Interviewer: A tryptophan stands out on one strand of this site, in a 2'-5' RNA ligase family protein from an unclassified Cryobacterium.

The target is: MGRFVIILPLESLNVGDGFVTADWPLHVTVVPPFRTRCTAEQLREAMTAVARAREPLRITVGPDDWFGHRKDVLVSLVTDDGRIQKLHDNLLVTLRRCLVDHETLSHVGRGYRPHITATRHGRVTDGERYTLPQLALVDMATPHGDPPRVTRATVDLGGR

The starting nanobody is: QVQLVESGGGLVQAGGSLRLSCAASGSTSSITDMGWYRQAPGKQREVVATSTRRGRTHYADSVKGRFTISRDNDKNTVDLQMNNLKPEDTADYYCRALVFYGEHRASYYWGQGTQVTVSS

Here is the predicted structure of the unmutated complex.
Amino acid sequence: MGRFVIILPLESLNVGDGFVTADWPLHVTVVPPFRTRCTAEQLREAMTAVARAREPLRITVGPDDWFGHRKDVLVSLVTDDGRIQKLHDNLLVTLRRCLVDHETLSHVGRGYRPHITATRHGRVTDGERYTLPQLALVDMATPHGDPPRVTRATVDLGGR
Amino acid sequence: QVQLVESGGGLVQAGGSLRLSCAASGSTSSITDMGWYRQAPGKQREVVATSTRRGRTHYADSVKGRFTISRDNDKNTVDLQMNNLKPEDTADYYCRALVFYGEHRASYYWGQGTQVTVSS
């Protein structure tokens, strides 16, 4: 049983790139952490099928908001004329057979709010614009950061 | 565990200048962003200018070219130089700091405010 997340990083990643919990690169989460019996290769194939029909996503950073149960996780909301929402929805459909416990995913579907989480090492600011060209599949290893979280697959939007 | 104290407000004629200062004390190493906000009577509090620890700045459109934010990380201060002041700049001015309590938990801290009145 594997555990993964699918993200749009602000700077492109390479397969094998690793992160400890404190050093996540800035990104938009597209599919929140999920459990699966699918292999990373099966997940990559599904991501490729969804990504092929899309161009790199141009986003505008919007206002701040506070997430988390205690409203203490600072995020920047993002806008892109609904393209991230469509990507999110299509990935959920395409990955449906891979998602072991779909009911435990929070903030999916109509509850999905694309955003970039601030960290003590960096954040984005209202009005900034980015082009997001890549989906990355990140292996959610043990939560204590040993081993680090590792990029297992990357797929370019509009690529082959 | 962070306290912010503003100073430098007062009464000034239109076209004049003021310099506001905000001093942070307490657990200042956890501060990332600092900035100035203002609230005129009957209006919502609005951003005036912000500065990250690395010096990236943002200004409201209404103050661009007239106001300058500057930050001294060694003294834990953030200043707002306000030039060519207009009556619509009249407001209570507040300092705000963003403080992290770990990897992803954060909160805003506010100062008590300092009044700026611009007369015609």
């Amino acid at each position: 049983m594997g555990r993964f997340v699918i993200i749009l990083p602000l700077e492109s990643l390479n397969v094998g790139d690793g992160f400890v919990t404190a050093d996540w690169p800035l990104h938009v989460t597209v599919v929140p952490p999920f459990r699966t019996r699918c292999t990373a290769e099966q997940l990559r194939e599904a991501m490729t099928a969804v990504a092929r029909a899309r161009e790199p996503l141009r986003i505008t950073v919007g206002p701040d908001d506070w997430f988390g149960h205690r409203k203490d996780v600072l995020v920047s909301l993002v806008t892109d004329d609904g393209r991230i929402q469509k990507l999110h929805d299509n990935l959920l459909v395409t990955l449906r057979r891979c998602l072991v416990d779909h009911e435990t995913l929070s903030h999916v579907g109509r509850g999905y709010r694309p955003h970039i989480t601030a960290t003590r090492h960096g954040r984005v600011t209202d009005g900034e614009r980015y082009t997001l060209p890549q989906l990355a599949l990140v292996d959610m290893a043990t939560p204590h950061g040993d081993p680090p979280r590792v990029t297992r697959a990357t797929v370019d939007l509009g690529g082959r | 565990q962070v306290q912010l104290v503003e100073s430098g407000g007062g009464l000034v004629q239109a076209g004049g200048s003021l310099r506001l200062s905000c001093a942070a004390s307490g657990s200042t190493s956890s501060i990332t962003d600092m900035g100035w906000y203002r609230q005129a009577p009957g209006k919502q509090r609005e951003v005036v200018a912000t500065s990250t620890r690395r010096g990236r700045t943002h200004y409201a459109d209404s103050v661009k070219g007239r106001f300058t934010i500057s930050r001294d990380n060694d003294k834990n201060t953030v200043d707002l130089q306000m030039n060519n002041l207009k009556p619509e700049d009249t407001a209570d001015y507040y300092c705000r700091a963003l403080v992290f309590y770990g990897e992803h938990r954060a909160s805003y801290y506010w100062g008590q405010g300092t009044q700026v009145t611009v007369s015609s």

How do they meet?

Designer: All structures and binding outcomes here are computed predictions, not measurements. Numbering runs sequentially along each chain, without an antibody scheme. In the binder's CDR3, Ala106 and Tyr108 rest on that tryptophan, Trp66, while Leu98 meets target Leu74 and Phe100 covers the target's Ala118 to Arg120 loop. Binder Asp33, Arg56 and Arg105 form salt bridges with target Arg123, Glu128 and Asp72, respectively.

Interviewer: What does Gly102Ser + His104Tyr do in CDR3?

Designer: It is predicted to strengthen binding and becomes the baseline. Ser102 has no lasting contact, and Tyr104 only grazes the target. However, binder Tyr101 gains packing and a hydrogen bond with target Asp72, and binder Glu103 pairs backbones with target Arg120. The loop may settle better, though neither mutation can be credited alone.

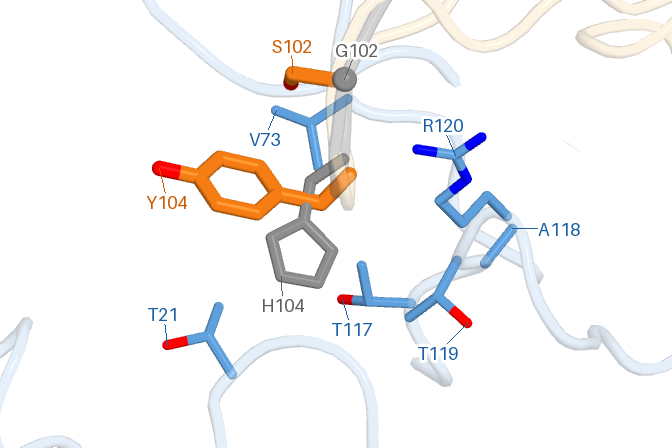
Gly102Ser + His104Tyr, with old side chains gray, new ones orange, and target residues including Val73, Ala118 and Arg120 blue. In every panel, a dashed line is a polar contact in that particular model; the description keeps to bonds found in a majority of the models.

Interviewer: And Tyr104Gly + Arg105Ala?

Designer: This candidate is predicted to weaken binding. Ala105 still touches target Asp72 but cannot form the salt bridge, and the backbone bond to target Arg120 disappears. Lost charge pairing and a floppier loop may outweigh the contacts gained elsewhere.

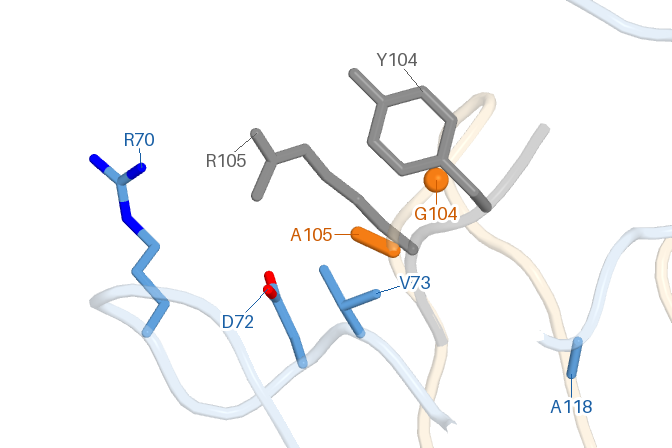
Tyr104Gly + Arg105Ala beside target Asp72, Val73 and Ala118.

Interviewer: What about Leu98Trp + Tyr108Thr, at either end of CDR3?

Designer: Weaker binding is predicted. Position 98 trades target Leu74 for Trp66, which the short Thr108 hardly reaches, and binder Tyr101 loses its packing against target Asp72. The new ring apparently cannot make up for these losses.

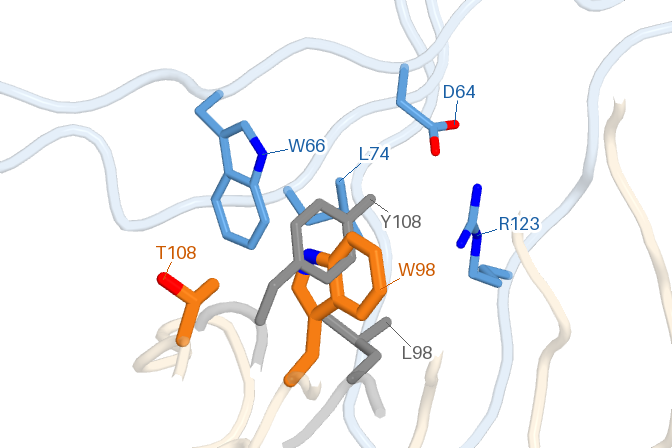
Leu98Trp + Tyr108Thr with target Asp64, Trp66, Leu74 and Arg123.

Interviewer: How does Arg54Gly fare in CDR2?

Designer: Predicted binding is about the same, so the baseline stays. Neither residue holds a steady contact with the target, which may be why removing the charge matters little.

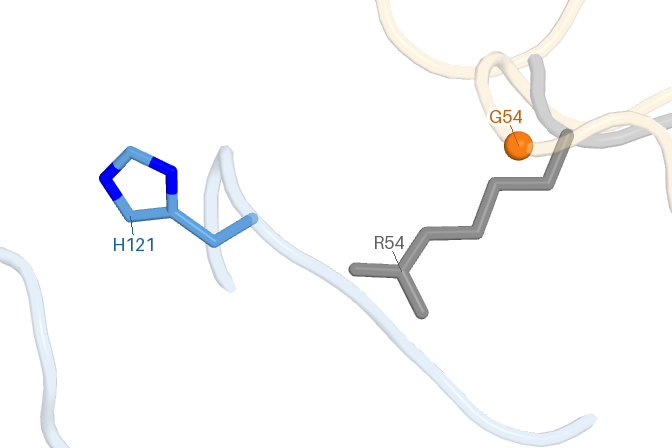
Arg54Gly near target His121.

Interviewer: And Ser107Ala in CDR3?

Designer: It is predicted to leave binding essentially unchanged and is not kept. Both residues merely brush target Trp66, so the hydroxyl seems dispensable.

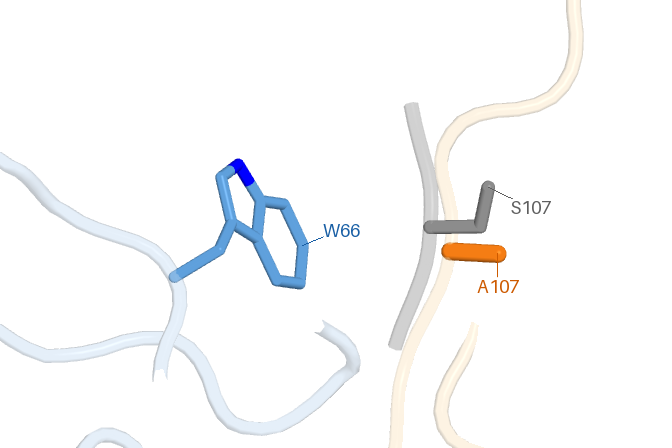
Ser107Ala beside target Trp66.

Interviewer: What happens with Asp33Glu in CDR1?

Designer: This mutation is predicted to strengthen binding and joins the baseline. The salt bridge to target Arg123 persists, while binder His58 and Leu98 gain contacts with target Thr125 and Arg123, respectively. Glutamate's extra methylene may preserve the charge pair while letting its neighbours settle closer.

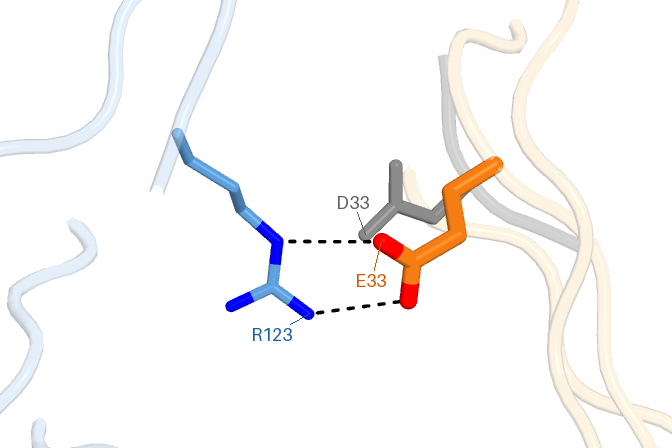
Asp33Glu with target Arg123.

Interviewer: And Ser29Tyr, in the same loop?

Designer: No real change in binding is predicted, so serine stays. Like serine, the larger ring finds no stable partner on the target.

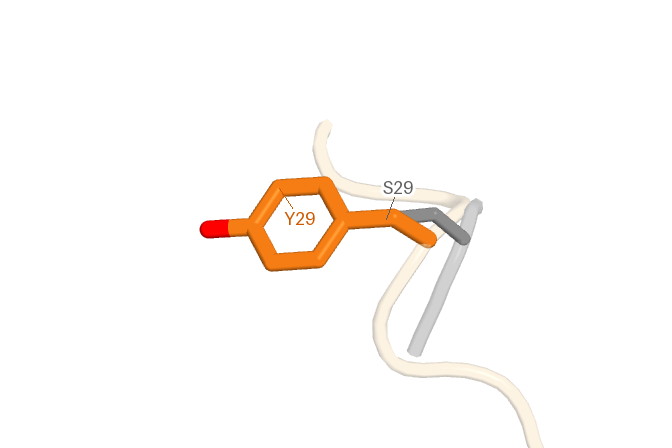
Ser29Tyr, with no target residue near enough to draw.

Interviewer: What of Leu98Phe + Ala106Val?

Designer: The pair is predicted to weaken binding sharply. In the baseline, Leu98 lies against target Leu74 and Arg123, while Ala106 touches target Trp66 and bonds to Asp72 through their backbones. Added bulk may crowd this patch, but the candidate cannot be placed reliably, so its contacts are unknown.

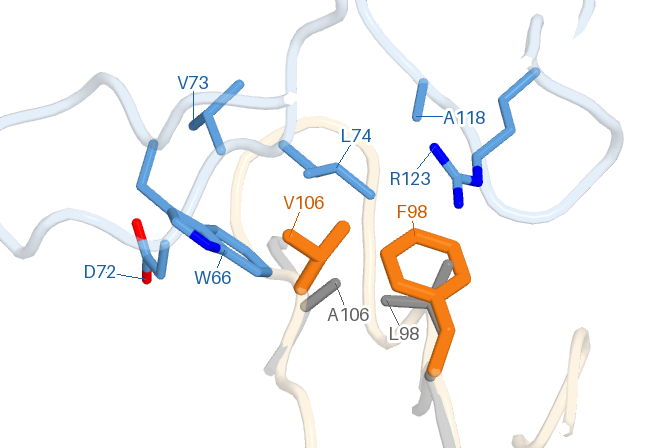
Leu98Phe + Ala106Val laid onto the baseline's pose, near target Trp66, Asp72 and Leu74.

Interviewer: How about Thr32Gly + Tyr104Phe, spanning CDR1 and CDR3?

Designer: Together they are predicted to strengthen binding, and both carry forward. Tyr104 rests on target Thr21 in the baseline, whereas Phe104 lies against Trp24 and Thr117, a spot that may suit a ring without a hydroxyl. Position 32 still skims target Arg120. Binder Glu33, Thr52 and Arg53 gain packing along the target's His121 to Arg123 stretch, although Leu98 and Glu103 lose some contacts. Either mutation could be responsible.

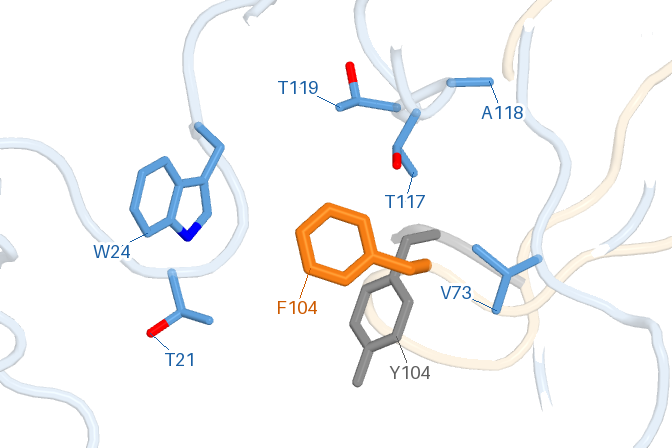
Tyr104Phe among target Thr21, Trp24 and Thr117.

Interviewer: And Thr52Val + Leu98Gly?

Designer: Binding is predicted to weaken greatly, with no dependable placement. In CDR2, valine removes the hydroxyl of a residue lying on target Gly122, while glycine deletes the side chain that covers target Leu74. Either loss could matter.

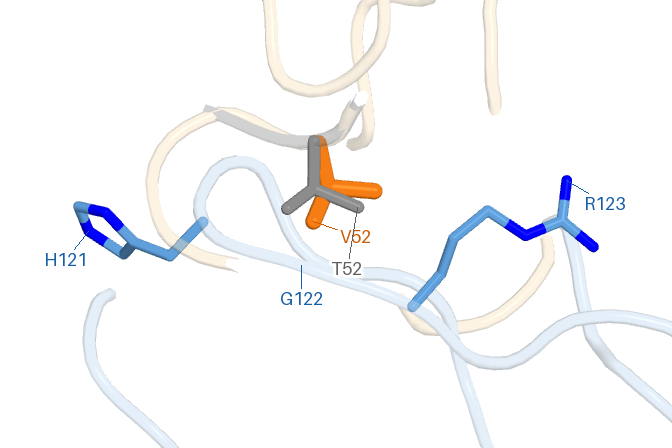
Thr52Val laid onto the baseline's pose, beside target His121, Gly122 and Arg123.

Interviewer: What does Ala106His do alone?

Designer: It is predicted to weaken binding severely. Histidine keeps the backbone bond to target Asp72, adds packing against Trp66, Val73 and Leu74, and hydrogen bonds to Leu74's backbone. Binder Arg105 also gains a salt bridge to target Asp72. These contacts do not explain the result; perhaps a larger residue strains the fit against the strand.

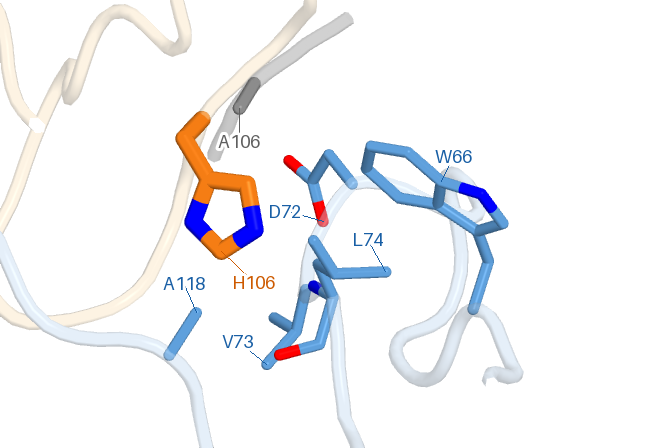
Ala106His with target Trp66, Asp72, Val73 and Leu74.

Interviewer: And Arg53Ser + Arg105Phe?

Designer: Much weaker binding is predicted, and the candidate's position is uncertain. The baseline's Arg53 leans on target His121 and its Arg105 on target Asp72. Losing these long side chains, including a positive charge beside an acid, could be costly, but their effects cannot be separated.

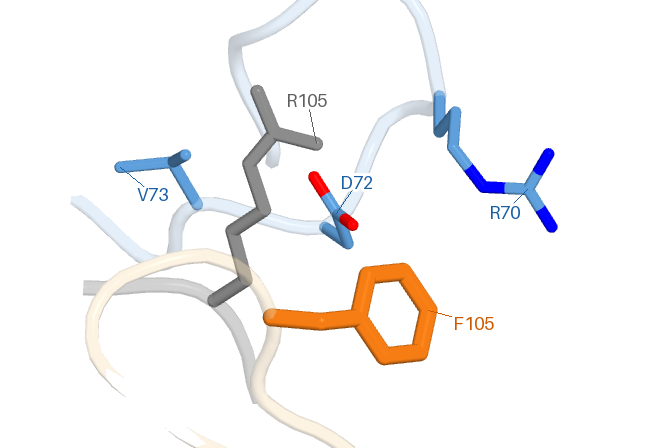
Arg105Phe laid onto the baseline's pose, near target Arg70, Asp72 and Val73.

Interviewer: What about Ser29Ile + Leu98Phe?

Designer: This candidate is predicted to weaken binding markedly. Position 29 loses its faint touch on target Arg120. Phe98 keeps target Leu74 and reaches Trp66, but binder Glu33 loses its salt bridge and packing with target Arg123, and binder Arg53 leaves target His121. The ring may shift the binder away from that loop, though Ile29 could contribute.

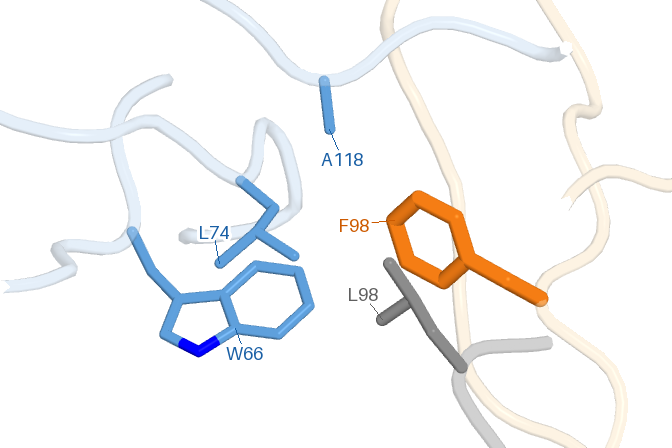
Leu98Phe with target Trp66, Leu74 and Ala118.

Interviewer: And Leu98Gly + Tyr101Ile?

Designer: These are predicted to weaken binding by a wide margin, leaving no trustworthy arrangement to inspect. Glycine cannot supply leucine's packing against target Leu74, and isoleucine lacks tyrosine's hydroxyl for bonding to target Asp72. Both are plausible causes.

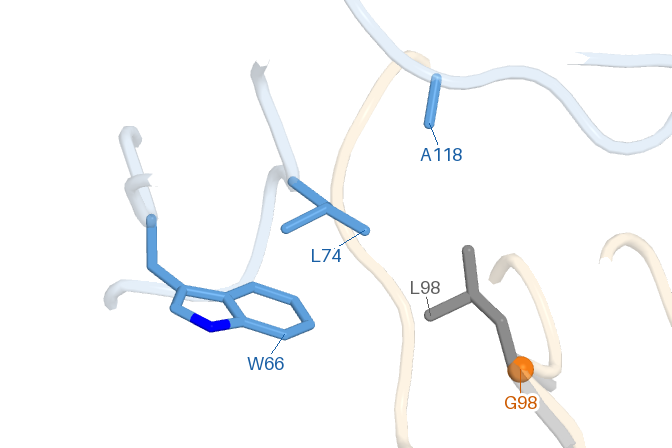
Leu98Gly laid onto the baseline's pose, near target Trp66, Leu74 and Ala118.

Interviewer: How does Ser29Asn + Ser30Gly fare in CDR1?

Designer: Predicted binding holds about level, and the baseline stands. Both serines graze target Arg120, as does Gly30. Asn29 gains a backbone hydrogen bond to it, apparently worth little at this edge of the interface.

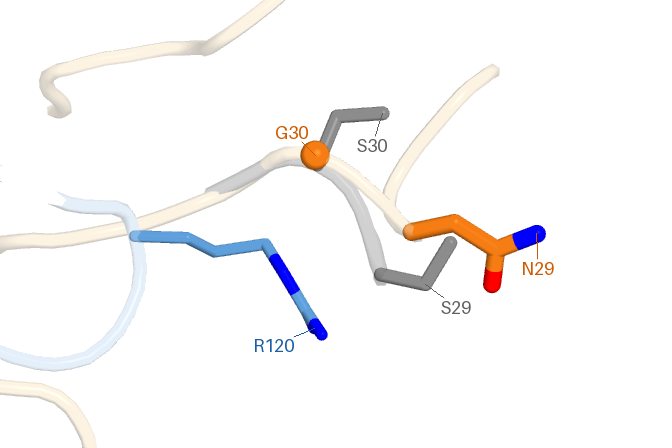
Ser29Asn + Ser30Gly beside target Arg120.

Interviewer: Which design comes out best overall?

Designer: The one carrying Thr32Gly + Asp33Glu + Gly102Ser + His104Phe. It is predicted to bind far more strongly than the start, with a confidently modelled interface.

Its sequence is: QVQLVESGGGLVQAGGSLRLSCAASGSTSSIGEMGWYRQAPGKQREVVATSTRRGRTHYADSVKGRFTISRDNDKNTVDLQMNNLKPEDTADYYCRALVFYSEFRASYYWGQGTQVTVSS

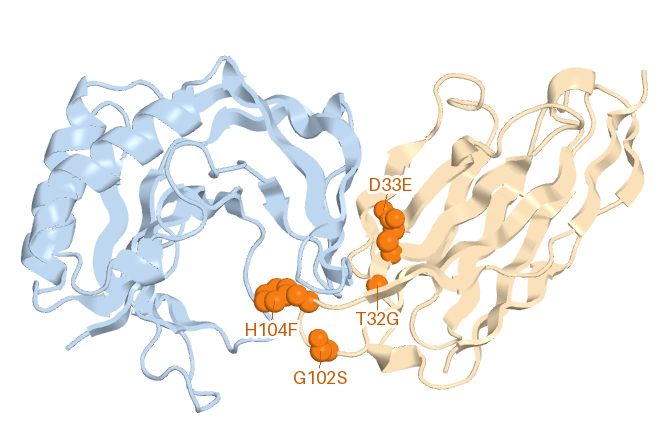
The final complex, with the target pale blue, the binder pale orange, and side chains that differ from the start as orange spheres.

Interviewer: So what does this target want from a binder?

Designer: The predictions favor a CDR3 with well-fitted hydrophobic side chains: Leu98 on target Leu74, Phe100 along the Ala118 to Arg120 loop, Phe104 against Trp24 and Thr117, and Tyr108 on Trp66. Around target Asp72, they favor a hydrogen-bonding Tyr101, a long, positive Arg105 and a small Ala106 that bonds through its backbone.

Beyond CDR3, they favor glutamate at 33 for target Arg123, with binder Thr52 and Arg53 along target Gly122 and His121, and binder Arg56 paired with target Glu128. Gly32 and Ser102 belong to the favored design, but neither is tested alone.

Binder positions 29, 30, 54 and 107 look tolerant of some change. The predictions argue against enlarging Ala106, and against replacing Leu98 or Arg105, although those two only ever change alongside another mutation. Extra contacts around target Trp66 are no guarantee of stronger predicted binding.